# Designing a minibinder against a carbohydrate porin

A phenylalanine sits at the very end of this target, capping a β-strand whose backbone edge is open to a partner. The target is a carbohydrate porin from the Klebsiella/Raoultella group, or possibly one domain of it.

Target sequence: MAMVRASFEGSHKFTQQAQVEYLLAFHDYDNGRDNTDNRKNYGAIVRPMYFWNDVHSTWLEAGYQRVDYDQGGDNHGWKLTLSQNIAIGMGPEFRPMLRFYVTGGQVDNEHTAKVNGTQDQQLDSLNVGGMFEAWF

Starting minibinder, 78 residues: MRLIIDLSLFKDNGGILLFFIIVIIDDDGKRSYFVIVYDPDDDEIYFFTSEYDDDDEFSDDDFQIDNLKLELAREIRR

Predicted starting complex, target first:
């Protein structure tokens, strides 16, 4: 079993209050035997952020993911999220963090439908919620 | 150890679901998911759990949670 993982990630601060984070990722999973689990996973995220002060920030995030399976079919999707965030500290790394968000997206998981014996379909979604993250 | 708690209203072609998700990420990077889904149209409650290490995913927890919601919504409507 072999796995190749490569990613390019980073951030850029335009000002003390404005920055962007980004991630490009590639993951090649190859078991080398019968190709039953072989797949290529691609991901991209871009996240512009504005920090109003030490507590409040607003983030926008666009994301894309795709997995191509050797046995056929792909799983792919995209999303766009707008969030209003509360943390203690100016920066995306500070926790605890409380986020209120709206996410719209579209997914077509053709491979998962094939494996589960279900019919492939495109799903459009809208998601509104709150999220809390902390480190212990 | 990291803790993520998410409470959300999810709408797709099949209607509205309420998700409550707890993610526990241990010091080794193993992710444990505990999910409760409420379907107000049927007054049904669903429980899901899953666990996996990080060799199958890239590092964005929000994207993983969103993908999980979409997959579970499809499964519930099956």

In the starting design, the binder's first strand paired with the target's last, from Leu126 to Phe136. A binder loop and helix lay across the neighboring sheet. Each step below mutated the baseline, meaning the best binder so far. All structures and outcomes are model predictions, and none was tested experimentally.

## 1. Ile4→His

With Ile4→His in the binder's first strand, predicted affinity increased. Isoleucine had rested against target Met131 and Glu133. Histidine kept those contacts, reached Trp135 and hydrogen-bonded to Glu133, although binder Arg2 lost its salt bridge to that glutamate. A ring that can donate a hydrogen bond probably suits this acidic neighbor better than a hydrocarbon does. His4 joined the baseline.

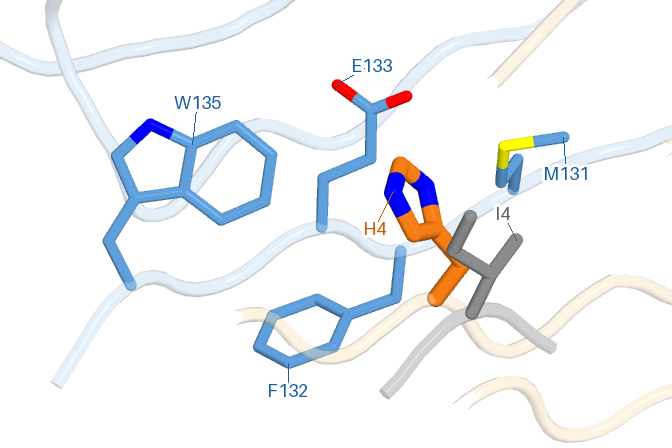
Ile4→His beside target Met131, Glu133 and Trp135, with the old side chain gray, the new one orange and target residues blue. The close-ups each come from a single predicted structure, whose polar contacts are dashed; the discussion ignores those that don't recur across predictions.

## 2. Asp12→Val

Asp12→Val, in the loop after that strand, left predicted binding about the same. Aspartate had only grazed target Asp124 and Ser125, whereas valine leaned on Leu123. This small hydrophobic contact brought no evident benefit, and the baseline kept Asp12.

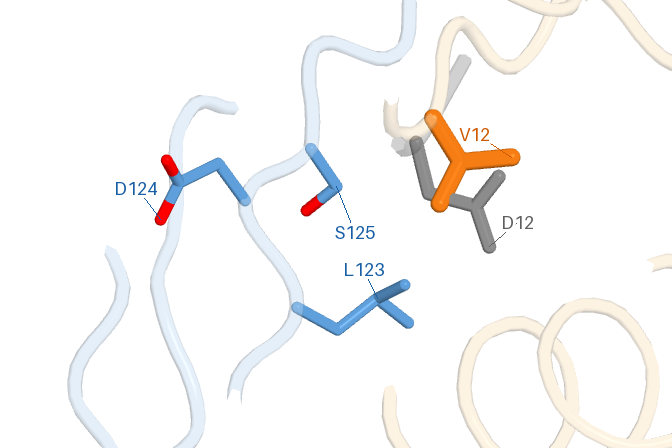
Asp12→Val near target Leu123, Asp124 and Ser125.

## 3. Met1→Leu, Arg2→Phe and Glu57→Gln

Combining Met1→Leu and Arg2→Phe at the strand's tip with Glu57→Gln in the loop before the helix made predicted binding weaker. Leucine held target Phe136 as methionine had. Phenylalanine extended arginine's contact with target Trp135 to Arg95, Glu133 and Ala134, and Gln57 gained a backbone hydrogen bond to target Arg5.

Farther along, however, binder Ile5 and Asp6 lost their packing against target Phe132 and Met131, respectively. Gains at the tip may have come at the expense of the middle. The set was dropped.

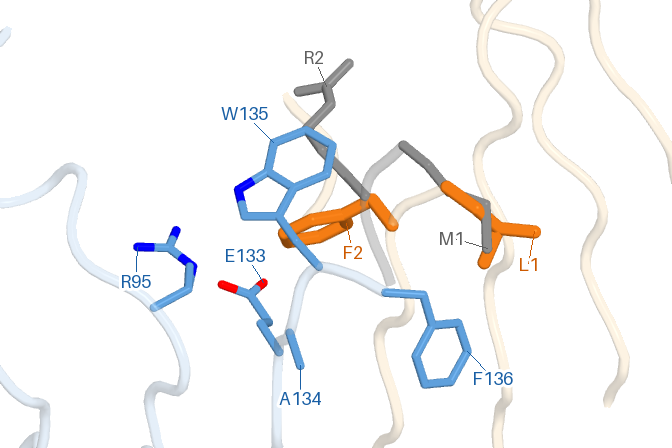
Arg2→Phe and Met1→Leu with target Arg95, Glu133, Trp135 and Phe136.

## 4. Glu57→Phe

The predicted effect of Glu57→Phe was neutral. Glutamate had hardly reached target Asn41, while the aromatic ring settled on Ala25, Phe26 and His27. The contacts do not explain why this extra packing failed to help. The baseline was unchanged.

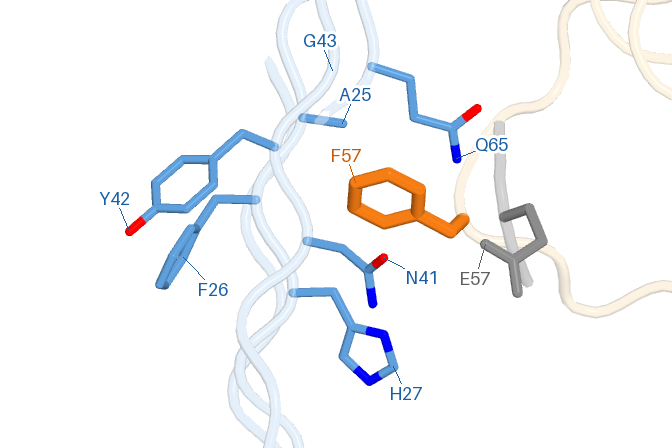
Glu57→Phe near target Ala25, Phe26, His27 and Asn41.

## 5. Leu3→Arg, Leu9→Ile and Asp60→Asn

Predicted affinity held roughly steady with Leu3→Arg, Leu9→Ile and Asp60→Asn. Both strand positions kept their backbone pairing, to target Ala134 and Val128. In the loop, Asn60 gave up a salt bridge with target Arg47 but turned a like-charge approach to target Glu61 into a hydrogen bond. Binder His4 also lost its hydrogen bond. Gains and losses may have canceled, and none of the mutations was kept.

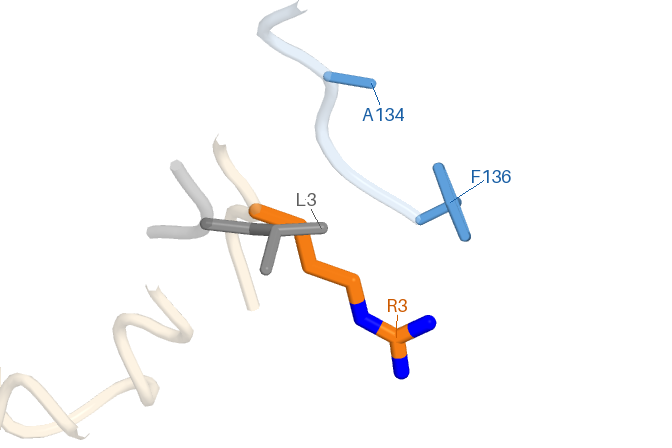
Leu3→Arg beside target Ala134 and Phe136.

## 6. Ile5→Met, Asp6→Asn and Ser8→Thr

Together, the strand mutations Ile5→Met, Asp6→Asn and Ser8→Thr were expected to reduce affinity. Met5 still paired with target Phe132, and Asn6 still hydrogen-bonded to target Tyr101. Thr8 also bonded to Tyr101, but merely rested against target Asn127, serine's former hydrogen-bond partner. Binder His4 slipped off target Met131. Even conservative changes may disturb such closely spaced side chains, and the baseline stayed as it was.

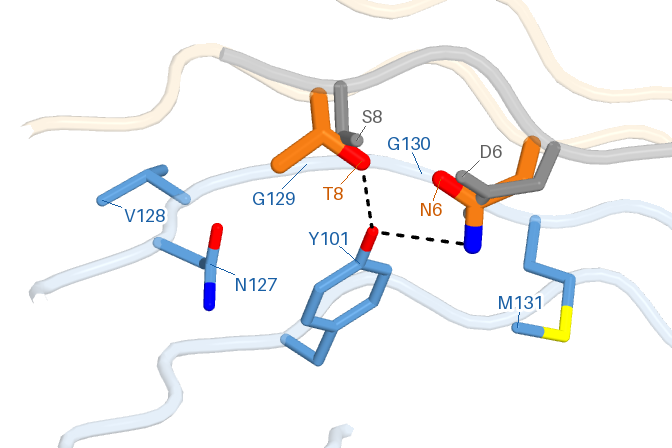
Ser8→Thr and Asp6→Asn with target Tyr101, Asn127 and Met131.

## 7. Glu57→Phe, Phe58→Pro and Asp66→Trp

With Glu57→Phe and Phe58→Pro in the loop and Asp66→Trp in the helix, predicted binding was stronger. Phe57 now covered target Asn41, Tyr42 and Gly43 as well as Ala25, Phe26 and His27. The old Phe58 had occupied target Ala25, Gly43 and Gln65. Proline sat instead on Ser7, Leu23 and Ala25, perhaps making room for its neighbor while stiffening the loop.

Trp66 traded a salt bridge with target Lys79 for broader packing over Lys79, Thr103 and Gly105. Glycine leaves a sheet's surface open, which can suit a flat ring. Binder Asp62 also gained a salt bridge to target Arg47. All three mutations entered the baseline, though this step alone could not divide the credit.

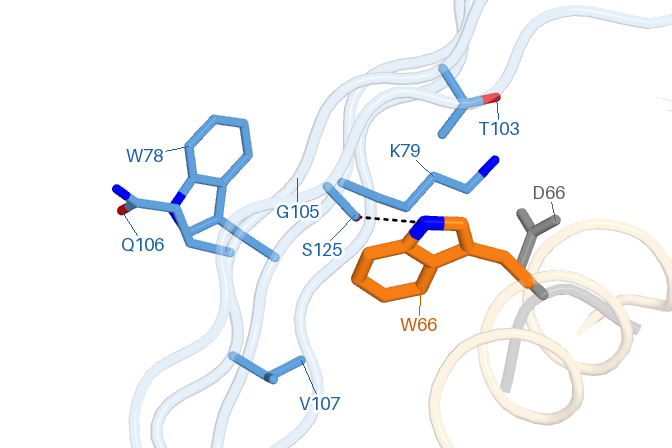
Asp66→Trp near target Lys79, Thr103 and Gly105.

## 8. Asp6→Tyr, Phe10→Gln and Leu70→Arg

Predicted affinity decreased with Asp6→Tyr and Phe10→Gln in the strand and Leu70→Arg in the helix. Gln10 added a hydrogen bond to target Asn127, and Arg70 bonded to target Ser125 and Asn127 from a position that had made little contact. Against that, Tyr6 lost aspartate's bond to target Tyr101, and binder Asp62 lost its bridge to target Arg47. The new polar contacts apparently did not compensate, so the set was discarded.

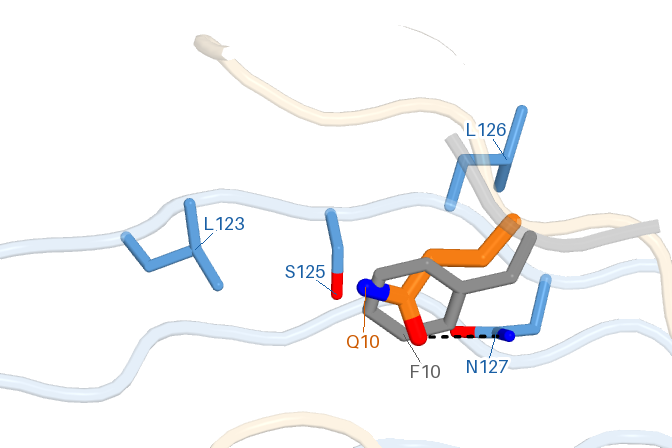
Phe10→Gln beside target Leu123, Ser125 and Asn127.

## 9. Phe57→Glu

The reversal Phe57→Glu had a negative predicted effect. Glutamate found no lasting partner on the target patch around Ala25 and Gly43 that the ring had covered. Binder Pro58 and Asp62 also lost contact with target Ser7 and Arg47, respectively.

Phe57 stayed. Since it had been neutral in step 4, its value appears to depend on Pro58, Trp66 or both.

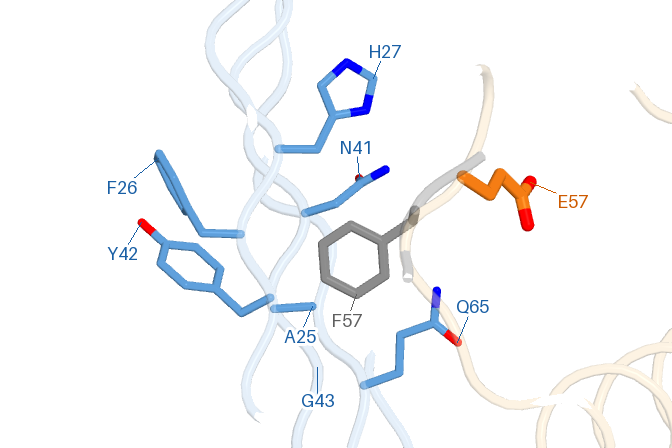
Phe57→Glu with target Ala25, Phe26, His27, Asn41, Tyr42 and Gly43.

## 10. Phe57→Glu, Asp62→Ser and Arg74→Asn

A design combining Phe57→Glu with the helix mutations Asp62→Ser and Arg74→Asn was less likely to bind, by the model. The aromatic packing vanished again. Ser62 replaced salt bridges to target Arg47 and Arg99 with hydrogen bonds to Glu61 and Lys79, while Asn74 picked up target Leu123. The missing ring could account for the decline, leaving the other mutations hard to judge. None was retained.

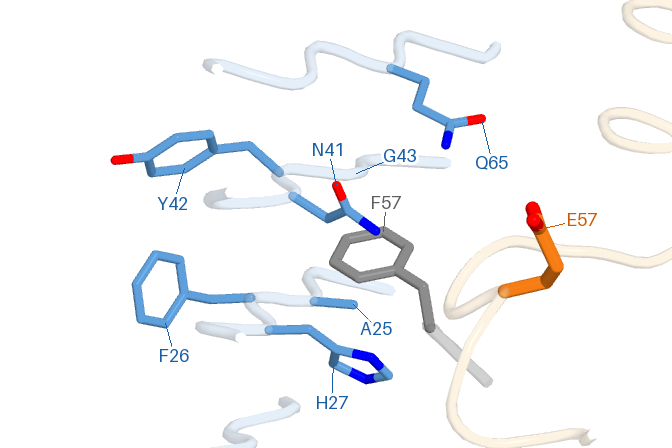
Phe57→Glu near target Ala25, His27, Asn41 and Gly43.

## 11. Met1→Tyr, Phe57→Asp and Pro58→Tyr

Met1→Tyr, Phe57→Asp and Pro58→Tyr weakened predicted binding. Tyr1 preserved the contacts with target Phe136, but Asp57 only skimmed the surface. Tyr58 reached target Ala25, His27, Asn41 and Gln65, recovering part of the vacated patch while leaving Ser7 and Leu23. A ring one position along seemed an incomplete substitute, and the baseline stood.

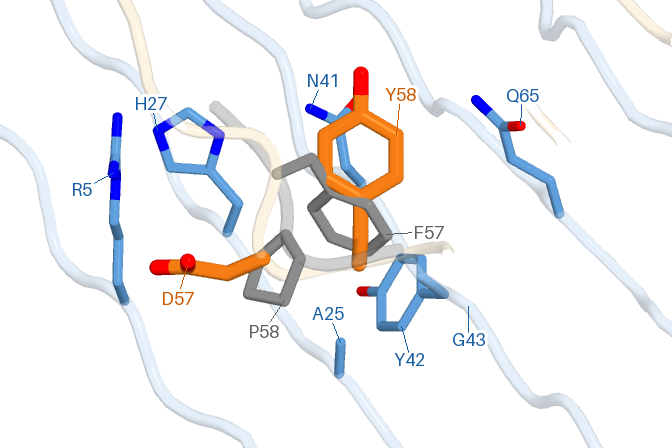
Phe57→Asp and Pro58→Tyr with target Ala25, His27, Asn41 and Gln65.

## 12. Asn67→His

Asn67→His in the helix made little difference to predicted affinity. Asparagine's hydrogen bond to target Gln65 disappeared, and histidine formed no stable contact in its place. That bond was probably worth little, as is common where water can compete. The baseline kept Asn67.

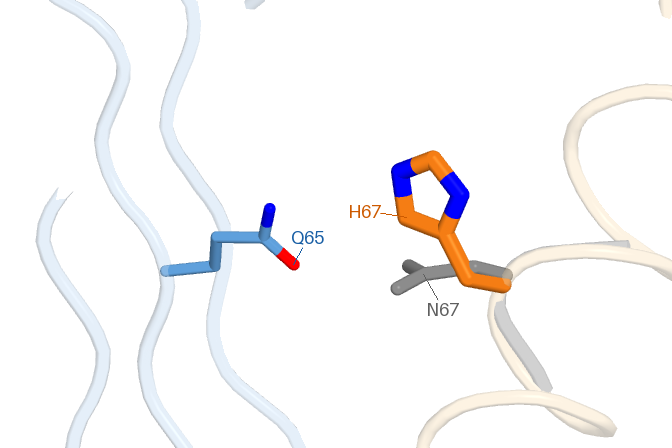
Asn67→His near target Gln65.

## 13. Asp6→Tyr, Leu7→Phe and Leu9→Trp

With Asp6→Tyr, Leu7→Phe and Leu9→Trp in the pairing strand, predicted binding was far weaker. Phe7 and Trp9 kept their backbone pairing with target Gly130 and Val128 and added packing there. Yet binder positions 4, 6 and 8 lost their hydrogen bonds to target Glu133, Tyr101 and Asn127, respectively. The combined bulk may have displaced this row of polar side chains. The mutations were rejected.

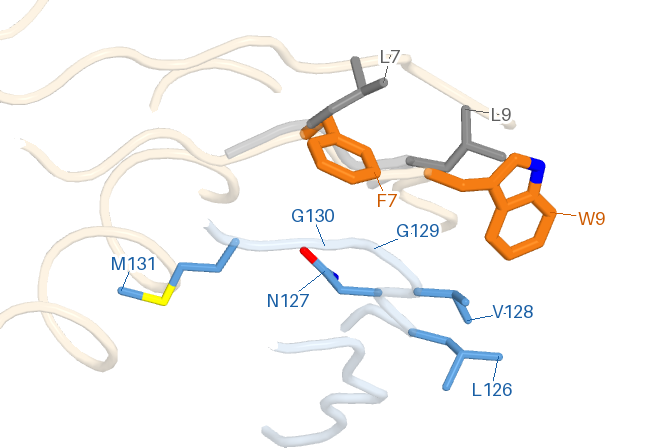
Leu7→Phe and Leu9→Trp along target Leu126 to Met131.

## 14. Leu7→Ala, Asp62→Asn and Lys69→Glu

The predicted effect of Leu7→Ala, Asp62→Asn and Lys69→Glu was negative. Ala7 maintained backbone pairing with target Gly130. In the helix, neutral Asn62 touched target Met131 but lost the salt bridges to Arg47 and Arg99. Glu69 kept a hydrogen bond to target Asn127 and lost the one to Tyr101. Altered charges on the helix are a plausible cause, though the strand shed contacts too. Nothing was carried forward.

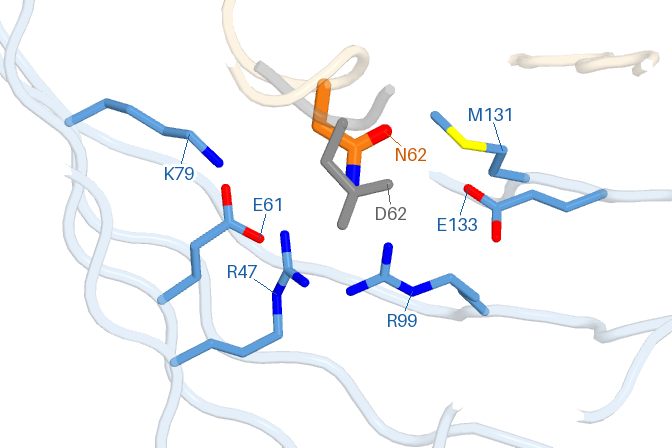
Asp62→Asn among target Arg47, Glu61, Arg99 and Met131.

## 15. Tyr52→Glu

Tyr52→Glu, in the binder's fourth strand, was expected to enhance affinity. Neither side chain made a persistent contact with the target, so the interface offers no direct explanation. An effect on the binder's own fold or overall charge is possible. Glu52 became part of the baseline.

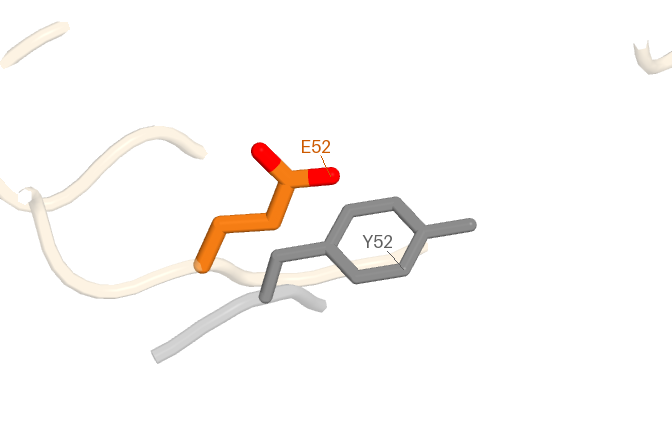
Tyr52→Glu, with no target residue close enough to be drawn.

## 16. Arg2→Leu, Asp55→Lys and Phe57→Asp

Predicted affinity fell with Arg2→Leu, Asp55→Lys and Phe57→Asp. Leu2 touched target Ala134 as well as Trp135, and Lys55 in the loop gained a backbone hydrogen bond to target His27. Asp57, however, held none of phenylalanine's contacts. As in the earlier replacements, losing the ring was the likeliest cost. The baseline did not change.

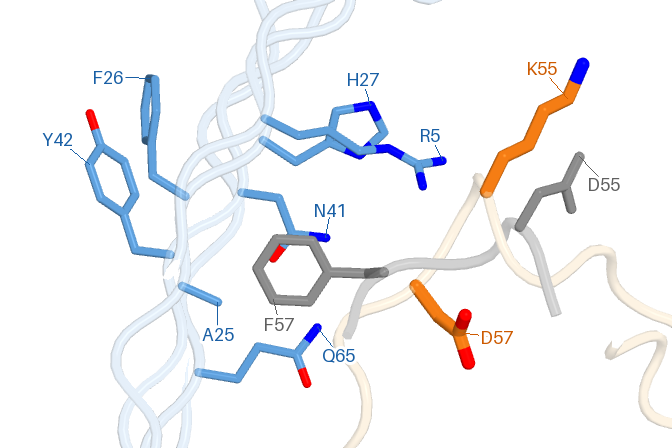
Phe57→Asp and Asp55→Lys near target Ala25, Phe26, His27 and Asn41.

## 17. Met1→Gly

After Met1→Gly, predicted binding was essentially unchanged. Side-chain packing on target Phe136 was lost, but the backbone hydrogen bond survived and binder Ile24 came into contact with the ring. The methionine side chain thus seemed dispensable, although it remained in the baseline.

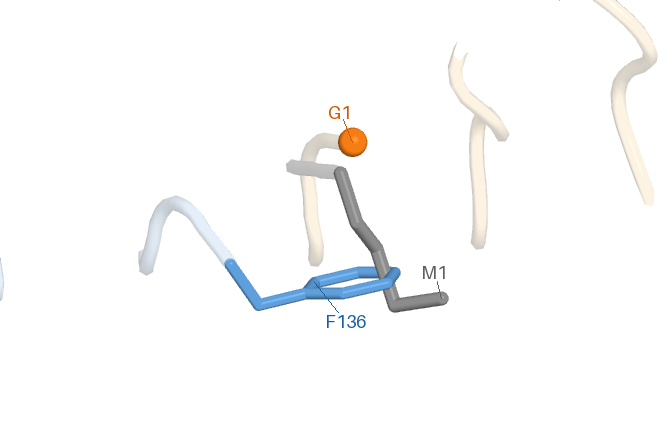
Met1→Gly beside target Phe136.

## 18. Asp62→Gln

On its own, Asp62→Gln decreased predicted affinity. Glutamine lay against target Arg99 and Met131 but could not reproduce aspartate's salt bridges to Arg47 and Arg99. Binder His4, Pro58 and Trp66 also lost some packing. Attraction to the arginines appears to outweigh repulsion from nearby target Glu61 and Glu133, consistent with the serine and asparagine variants. Asp62 was retained.

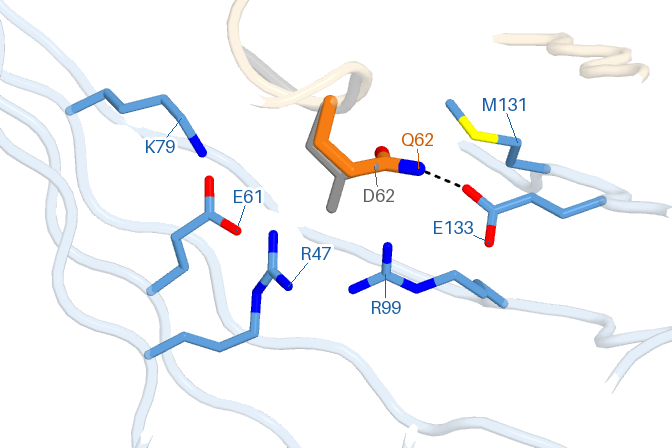
Asp62→Gln among target Arg47, Glu61, Arg99, Met131 and Glu133.

## What this target wants from a binder

The best design emerged from step 15 and carried Ile4→His, Tyr52→Glu, Glu57→Phe, Phe58→Pro and Asp66→Trp. Its predicted binding was far stronger than that of the starting design, and its interface was modeled with confidence.

Final sequence: MRLHIDLSLFKDNGGILLFFIIVIIDDDGKRSYFVIVYDPDDDEIYFFTSEEDDDDFPSDDDFQIWNLKLELAREIRR

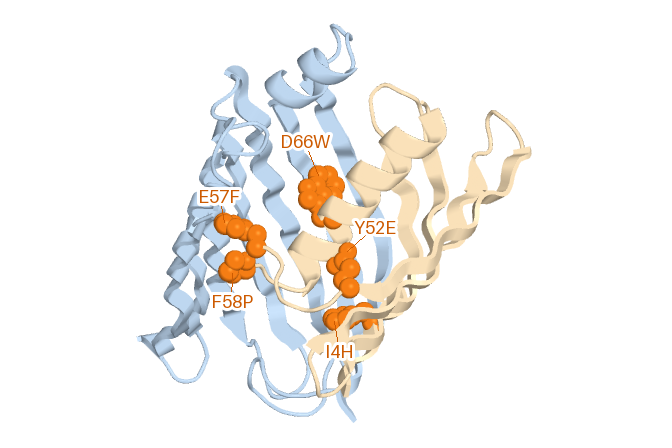
The final complex, with the target pale blue, the binder pale orange and side chains that differ from the start as orange spheres.

The predictions favor a binder strand that pairs with target Leu126 to Phe136 and presents a row of polar side chains: His4 for target Glu133, Asp6 for Tyr101 and Ser8 for Asn127. Only His4 was examined alone. Across the sheet, they favor an aromatic Phe57 over target Ala25 to His27 and Asn41 to Gly43, accompanied by compact Pro58 and by Trp66 spread over target Lys79 and Gly105. Binder position 62 does best with a negative charge facing target Arg47 and Arg99. Away from the interface, Glu52 is preferred for reasons that remain unclear.

Binder positions 1, 12 and 67 tolerated the single changes tried. What the predictions discourage is crowding the middle of the pairing strand with aromatics, replacing the seated Phe57 with an acidic residue, or neutralizing Asp62.